Side chain replacements in a nanobody against an RNA ligase family protein

The target is a 2'-5' RNA ligase family protein from Roseateles: MSQRPDKFTDRLFFALRPDAAALASIQAACERLRAEQGLLGQPLKAEDLHITLHHLGDFVRFPTALADKAMAAAATVAAPAFEITLDQAASFKRRTVKNQPCVLLAGGAGLAALKAFHGQLSAALKAVDLYRYASFTPHLTLLHDAIAVEQQPVEPIRWAADEFVLVNTRLGTAEHEVLGRWPLAQQ

The starting nanobody, numbered sequentially along its chain, is: QVQLVESGGGSVQAGGSLRLSCAASGYTDSLIAMGWFRQAPGKEREGVAALWLMTGSTYYADSVKGRFTVSLDNAKNTVYLQMNSLKPEDTALYYCAALDAENAESDFWEDPDYWGQGTQVTVSA

Modelled complex:
């Protein structure tokens, strides 16, 4: 009999994704930080750059019933579009120093709207029993590295959040699939 | 930082039961999974059981299925491992481990983000 648990194959999460101009600015900020701080970690690919809203879990096979519940909950959310500003860089320090995330932090006037939207999505997920209380520090991961970056300002990067997505990442191949997308209302 | 503290280890005869606890403290809000590994003398550390905090989903090594149960007391940020029908081959140092939401590239079994100090379980024939 096998001594080892089955491998996880699928990772599901809700996210906001940057627009094309913001992606270019994020990649430039990442390269500047790598040079200035001596970081050796590989930058995330453009298609992997996102702000996570809710991490639903890792699974040993695609969780069809859970994904259906999550998409039904997302469809009930009606919220205005809002501006995202990324204006600081930092590392999320861990007890061990391997693979610390180097991130851009959300801030500015749009932060309250982002947190309010996160709350609406959380309430919708709670209605289908997909909720755990957690604090929300909105951020975008640039890379992982052993060197920690002290929190510092960066030239602000802004875009309009006009949709949110549910993503499945196939663990092992690093491929991801958008399972659903939902618009946020234009003002 | 997250700190994990195990308790509940001890000695028991084969066929007996023990319950391990793992209390998480610190900045626990980003944790997405908690669970248990074990290391017997002269062997590599192996995954035993895991629980996903959002969904309550549980996963077990084949060697412990039906005998061990992992559970969560969310109000206390504490995960339990109920070990029944214990066998001498379950003798090991048992570690609590946790996965942070930011570990997007590793699964729980390969590279959890936090570890406890371990609690010894000894099963006599």
């Amino acid at each position: 009999m096998s001594q080892r648990p089955d491998k996880f194959t699928d990772r599901l999460f809700f996210a906001l994704r940057p627009d094309a101009a913001a992606l270019a600015s994020i990649q430039a900020a990442c390269e500047r930080l790598r040079a200035e701080q001596g970081l050796l970690g590989q930058p995330l690919k453009a298609e992997d750059l996102h702000i996570t809203l809710h991490h639903l879990g890792d699974f040993v096979r695609f969780p069809t019933a859970l994904a259906d519940k999550a998409m039904a909950a997302a469809a009930t959310v009606a919220a205005p579009a809002f501006e995202i500003t990324l204006d600081q860089a930092a590392s999320f320090k861990r007890r061990t120093v391997k693979n610390q995330p180097c991130v851009l932090l959300a801030g500015g006037a749009g932060l309250a709207a982002l947190k309010a939207f996160h709350g609406q999505l959380s309430a919708a997920l709670k209605a289908v029993d997909l909720y755990r209380y957690a604090s929300f520090t909105p951020h975008l991961t640039l890379l992982h590295d052993a060197i920690a970056v002290e929190q510092q300002p960066v030239e602000p990067i802004r875009w309009a959040a006009d949709e949110f997505v549910l993503v499945n990442t196939r663990l092992g191949t690093a491929e991801h699939e958008v399972l659903g997308r939902w618009p946020l209302a234009q003002q | 930082q997250v700190q994990l503290v195990e308790s509940g280890g001890g000695s028991v005869q084969a066929g007996g039961s023990l319950r391990l606890s793992c209390a998480a403290s610190g900045y626990t809000d980003s944790l997405i999974a908690m669970g248990w590994f074990r290391q017997a003398p002269g062997k590599e550390r192996e995954g035993v059981a895991a629980l996903w905090l959002m969904t309550g989903s549980t996963y077990y090594a084949d060697s412990v299925k039906g005998r061990f149960t992992v559970s969560l007391d969310n109000a206390k940020n504490t995960v339990y491992l109920q070990m029944n029908s214990l066998k001498p081959e379950d003798t090991a140092l048992y570690y609590c481990a946790a996965l942070d939401a930011e570990n997007a590239e590793s699964d729980f079994w390969e590279d959890p983000d936090y570890w406890g100090q371990g609690t010894q379980v000894t099963v006599s024939a």

All structures and binding changes described here are computed predictions, not measurements.

Round 1 makes the replacements I32->K in the binder's CDR1 and E105->Y in CDR3. I32 rests against target H55, and E105 grazes target R11. The calculation disfavors the pair, so the starting design remains the template, the best design so far. Y105 reaches target L44 and H144, while K32 keeps H55 but brings a positive charge near R11. That repulsion may contribute, as may lost salt bridges to target R94 and K98.

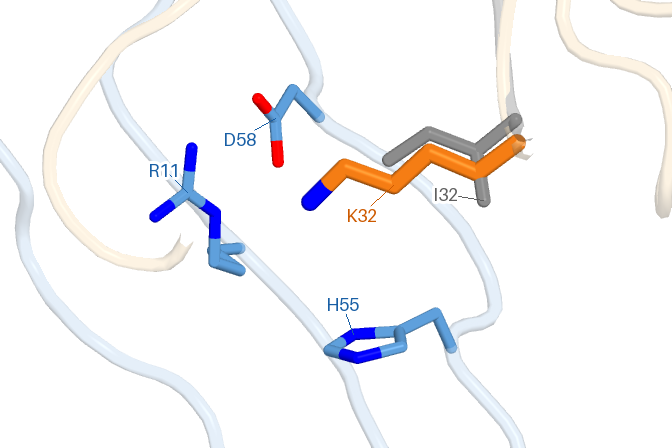
I32->K, with the old side chain in gray, the new one in orange, and target R11, H55 and D58 in blue. Here and below, any dashes link polar atoms that lie close in one sampled model; only those that persist from model to model count as bonds in the text.

Round 2 tries A101->L and Y114->W, both in CDR3. A101 has no lasting contact, and Y114 only brushes target R94. The result is computed to be favorable, and both replacements enter the template. L101 meets target T52 and H55, and W114 lies against target R94 and R95. The larger side chains probably bury more surface, and an indole ring suits arginine, but their contributions are not separated.

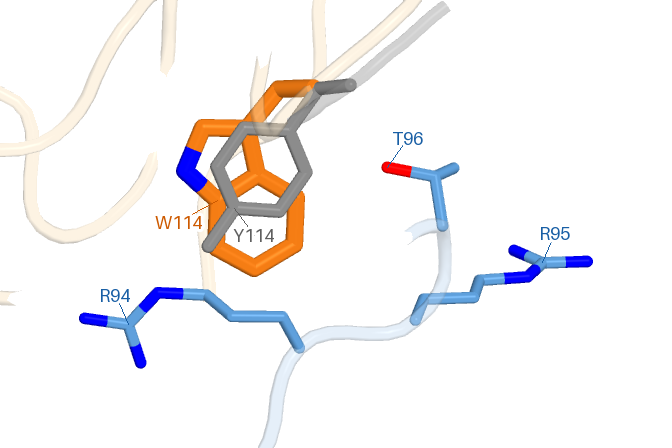
Y114->W beside target R94, R95 and T96.

Round 3 combines W52->L in CDR2 with D111->M in CDR3. W52 touches target F8, H55, G57 and D58, whereas D111 has no regular partner in this template. The change is predicted to be severely damaging. No reliable binding arrangement emerges, so there are no new contacts to interpret. Leucine may simply be too small to cover the patch that tryptophan spans.

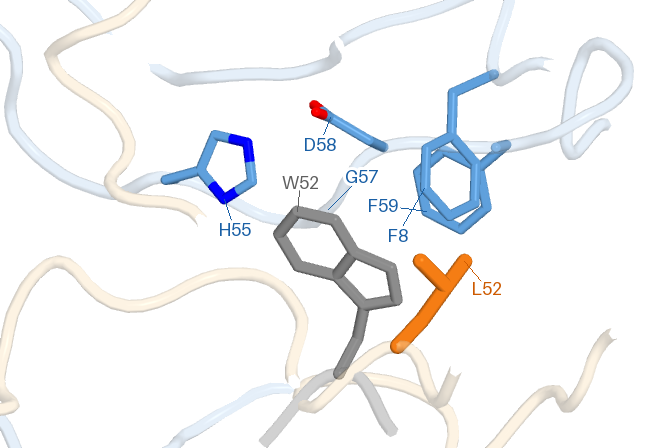
W52->L with target F8, H55, G57, D58 and F59.

In round 4, I32->A shortens the side chain against target H55, and F108->S removes a CDR3 ring that skims target F8. The calculation strongly disfavors this variant. The binder shifts, A32 hardly reaches H55, S108 grazes target R11 and D58, and binder W109 leaves target P5. One or both of the old hydrophobic residues may help hold the loops in shape.

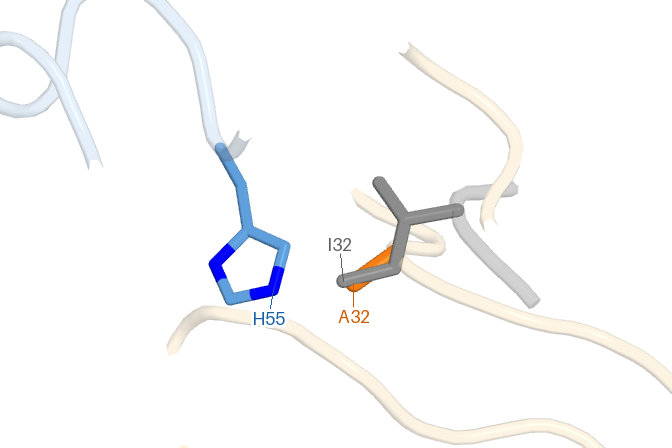
I32->A next to target H55.

Round 5 introduces T28->V in CDR1 and L99->K in CDR3. T28 lightly touches target R132, and L99 makes no consistent contact. The pair is predicted to be advantageous and is carried forward. The V28 backbone hydrogen bonds to R132, and binder E102 gains a salt bridge to target R94, while K99 has no partner. Neither new side chain makes these bonds, so the benefit may come through loop positioning.

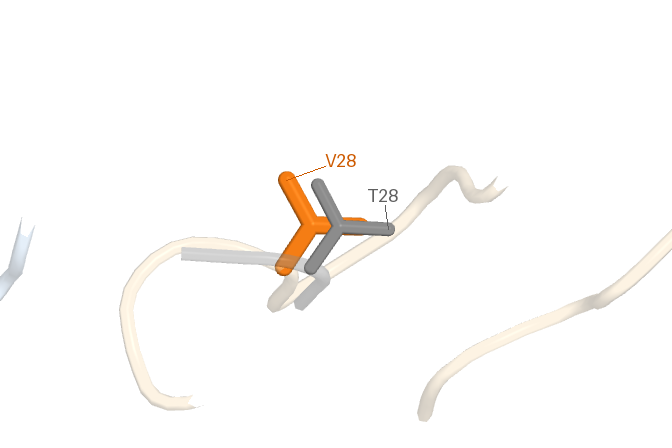
T28->V, with no target residue near enough to be drawn.

Round 6 pairs M54->V in CDR2 with E110->W in CDR3. M54 sits among target H54, L56 and L130, and E110 just reaches target R4. This is computed to be highly unfavorable. W110 settles against R4, but V54 retains only L130, and binder V28 loses its bond to target R132. A short, branched valine probably cannot follow methionine into this largely hydrophobic site.

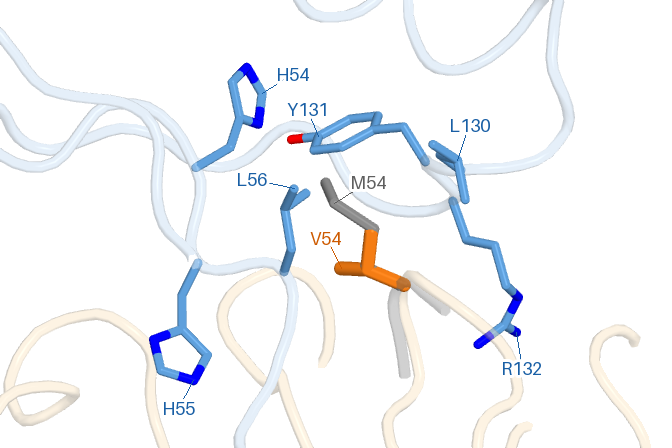
M54->V among target H54, H55, L56, L130, Y131 and R132.

Round 7 makes E105->W and D111->N. The E105 backbone hydrogen bonds to target R11, and D111 brushes target T96 and N99. The variant is disfavored by the calculation. W105 lies against target L44 and H144, as tyrosine did, but the backbone bond to R11 is gone, along with that from binder V28 to target R132. An aromatic ring here may gain surface at the expense of polar contacts.

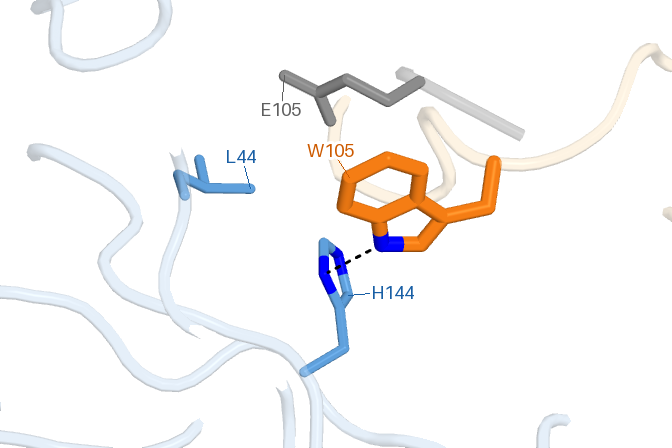
E105->W near target L44 and H144, with the old binder laid onto the new pose.

Round 8 tests T55->S in CDR2 and E102->R in CDR3. T55 contacts target L56 and L66, while E102 touches target F92 and H139 and forms a salt bridge with R94. The calculation strongly favors the pair, which joins the template. S55 hydrogen bonds to the L56 backbone and meets target F59, and binder M54 reaches target L125. R102 keeps F92, although binder positions 100 and 102 both lose salt bridges to R94. The smaller serine may let CDR2 seat more closely, but either replacement could account for the gain.

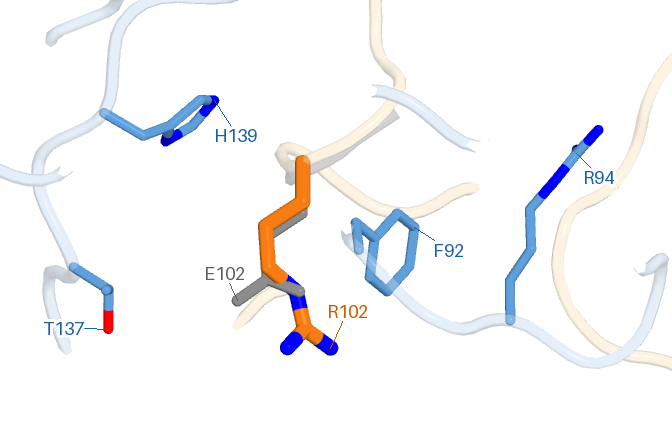
E102->R with target F92, R94, T137 and H139.

In round 9 the replacements are Y27->H in CDR1 and N103->Q in CDR3. Y27 hydrogen bonds to target T137, and N103 fits against target F92 and P101 while bonding to H144. The outcome is computed to be unfavorable. H27 loses touch with the target. Q103 keeps P101 and H144 but trades F92 for target R94 and the N99 backbone, so its extra length may displace the loop.

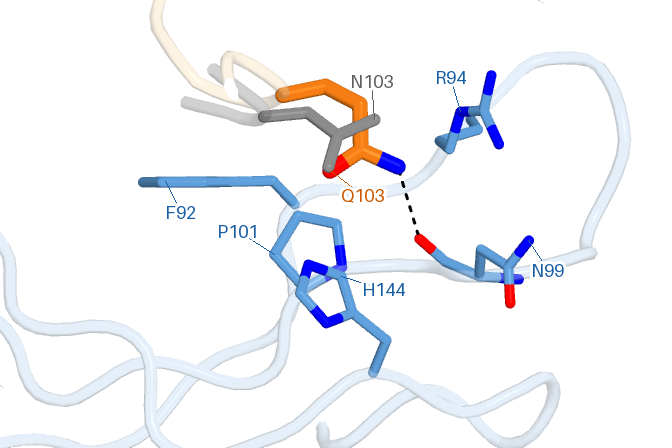
N103->Q amid target F92, R94, N99, P101 and H144.

Round 10 brings V28->L and D111->P. The V28 backbone bonds to target R132, and in the current template D111 forms a salt bridge with target R94. Together they are predicted to be very damaging. L28 only grazes R132, and P111 has no stable contact. Losing these polar links is a plausible cause, and proline may also constrain CDR3 awkwardly.

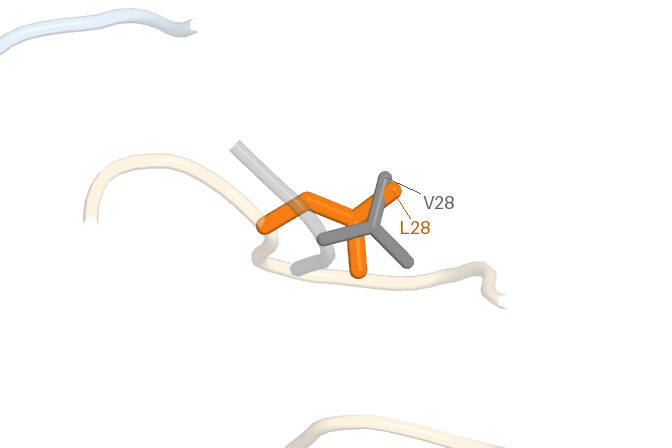
V28->L, with no target residue within drawing range.

Round 11 makes R102->I and S106->T in CDR3. R102 leans on target F92, and the S106 backbone bonds to target R11. The pair is predicted to be tolerated, with no real change, so the template stays. I102 contacts target F92, V103 and H139, while T106 keeps the backbone bond and adds target H144. This suggests that position 102 does not require a positive charge.

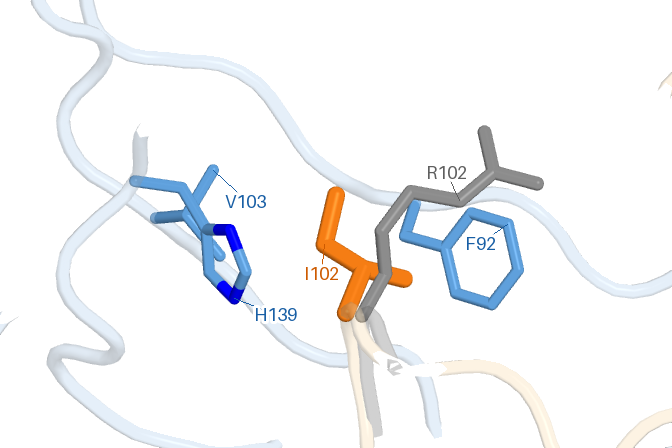
R102->I against target F92, V103 and H139.

Round 12 combines S55->D with D111->G. S55 bonds to the backbone of target L56 and touches F59, and D111 pairs with target R94. The calculation disfavors this heavily. D55 contacts target L66 instead, G111 has no partner, and binder W52 loses target F8. Aspartate probably suits this greasy patch poorly and cannot donate a hydrogen bond as serine can, though the missing salt bridge may matter as much.

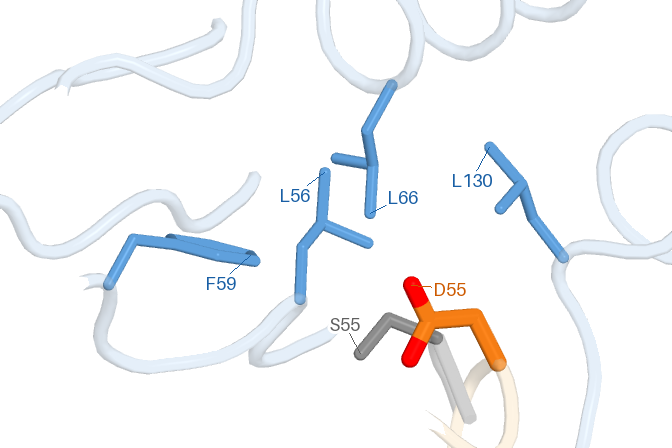
S55->D with target L56, F59, L66 and L130.

Round 13 tries N103->S and D111->S. N103 engages target F92, P101 and H144, and D111 has its salt bridge to target R94. The variant is computed to be markedly unfavorable. S103 keeps P101 and bonds to R94 but gives up F92 and H144, while S111 merely skims target V97. Serine seems too short to replace the asparagine, and it lacks the aspartate's charge.

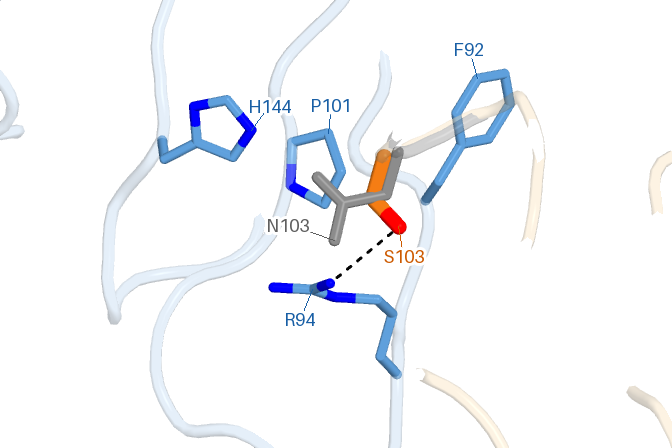
N103->S beside target F92, R94, P101 and H144.

In round 14, I32->L alters the residue against target H55, and D107->S removes a CDR3 negative charge near target D58. The combination is predicted to be damaging. L32 still meets H55, S107 lightly touches target R4, R11 and D58, and binder E110 gains a salt bridge to R4. These contacts do not explain the result.

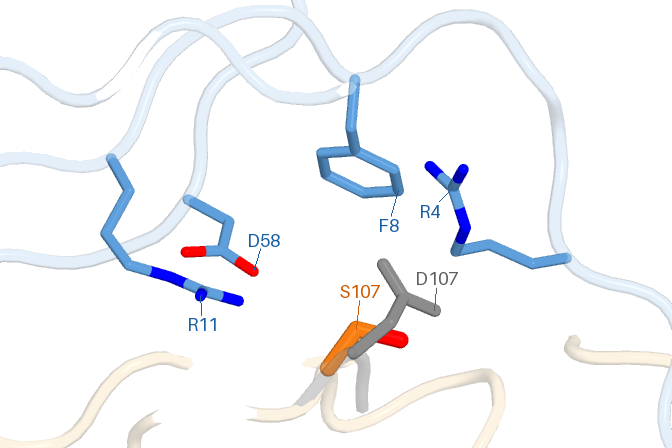
D107->S near target R4, F8, R11 and D58.

Round 15 pairs L31->F in CDR1 with L101->G. L31 brushes target R132, and L101 rests on target T52. The calculation neither favors nor disfavors the variant, and it is not adopted. F31 has no persistent contact, and G101 only grazes target H139. The leucine at 101 appears dispensable in this template, perhaps because binder R102 and E105 pick up contacts with target H139 and H144.

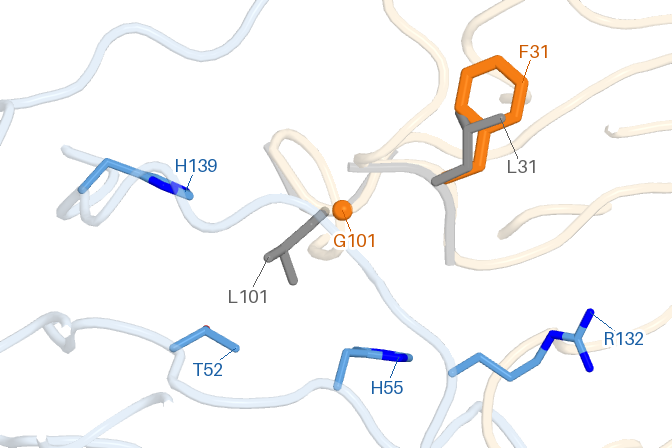
L101->G and L31->F with target T52, H55, R132 and H139.

Round 16 introduces S57->D in CDR2 and F108->R. The old residues make only glancing contacts, with target F59 and F8 respectively. The pair is predicted to be severely damaging, and the binder can no longer be placed with confidence. Without contacts the reason is speculative: D57 might repel target D58, or F108 might support the fold of CDR3, which would also fit round 4.

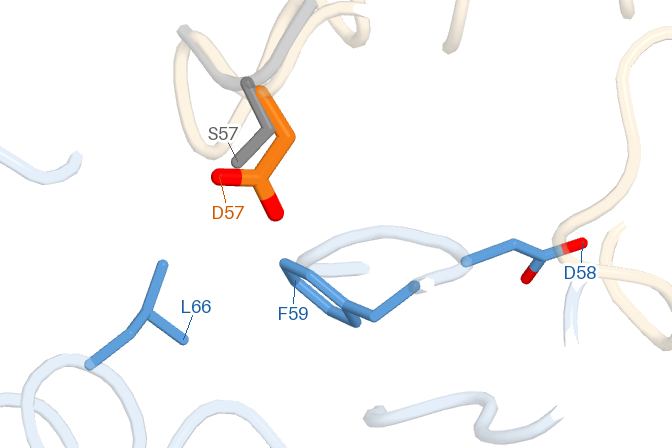
S57->D near target D58, F59 and L66, with the variant laid onto the earlier design's pose.

Round 17 makes Y27->T and S57->N. Y27 bonds to target T137, and S57 skims target F59. The effect is computed to be about neutral, leaving the template unchanged. T27 loses the hydrogen bond, and N57 stays at the fringe of F59. That bond therefore seems to matter little, which points toward N103->Q as the likelier problem in round 9.

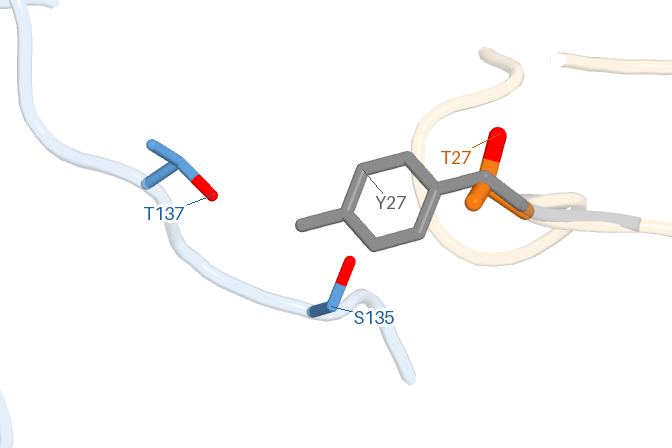
Y27->T beside target S135 and T137.

Round 18 tests D29->Y in CDR1 and L101->F. D29 touches target A134 and hydrogen bonds to S135, and L101 contacts target T52. The replacements are predicted to be tolerated without clear gain, and they are not kept. Y29 lies along target Y133, A134 and S135, bonding backbone to backbone with S135. F101 spreads over target T52, L53, F136 and H139. Both sites seem to have room for a ring without rewarding it.

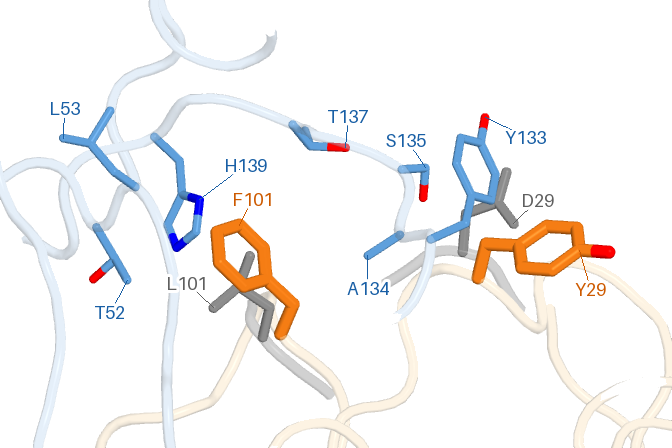
L101->F and D29->Y with target T52, L53, Y133, A134, S135, T137 and H139.

The best design overall is the template from round 8, carrying T28->V, T55->S, L99->K, A101->L, E102->R and Y114->W. The calculation strongly favors it over the start and predicts its interface with confidence.

Its sequence is: QVQLVESGGGSVQAGGSLRLSCAASGYVDSLIAMGWFRQAPGKEREGVAALWLMSGSTYYADSVKGRFTVSLDNAKNTVYLQMNSLKPEDTALYYCAAKDLRNAESDFWEDPDWWGQGTQVTVSA

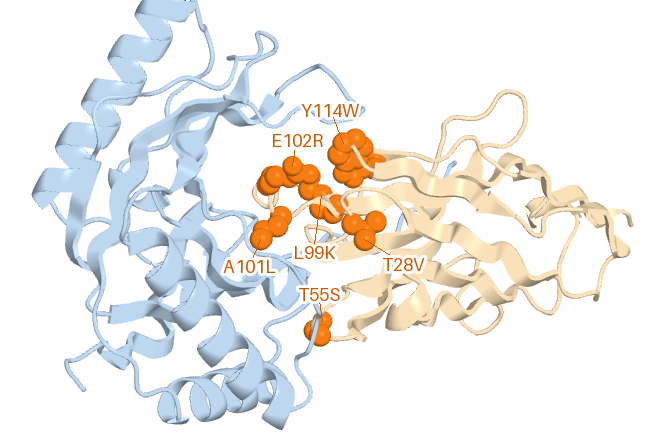
The final complex, with the target in pale blue, the binder in pale orange, and side chains that differ from the start as orange spheres.

Because the replacements came in pairs, preferences at single positions are inferences. In CDR2, the predictions favor a broad aromatic W52 across target F8, H55, G57 and D58, a long hydrophobic M54 reaching target L56, L125 and L130, and a small hydroxyl at 55 bonding to the L56 backbone. In CDR1, they favor keeping I32 against target H55, and V28 with its backbone bonded to target R132.

In CDR3, the predictions favor N103 bonded to target H144 and the backbone of binder residues 104 to 106 bonded to target R11. They also favor acidic D111 and D113 beside target R94, with the large ring of W114 against target F92, R94 and R95. Either arginine or isoleucine at 102 can cover F92, and binder positions 27, 29, 31 and 101 tolerate some variety.

The changes to avoid, on these predictions, are shrinking binder W52 or M54, replacing I32, N103, F108 or D111, and placing aspartate at 55 or 57 or an aromatic ring at 105. Added contacts alone do not reliably improve predicted binding, and a residue that scarcely meets the target, such as F108, may still be worth keeping.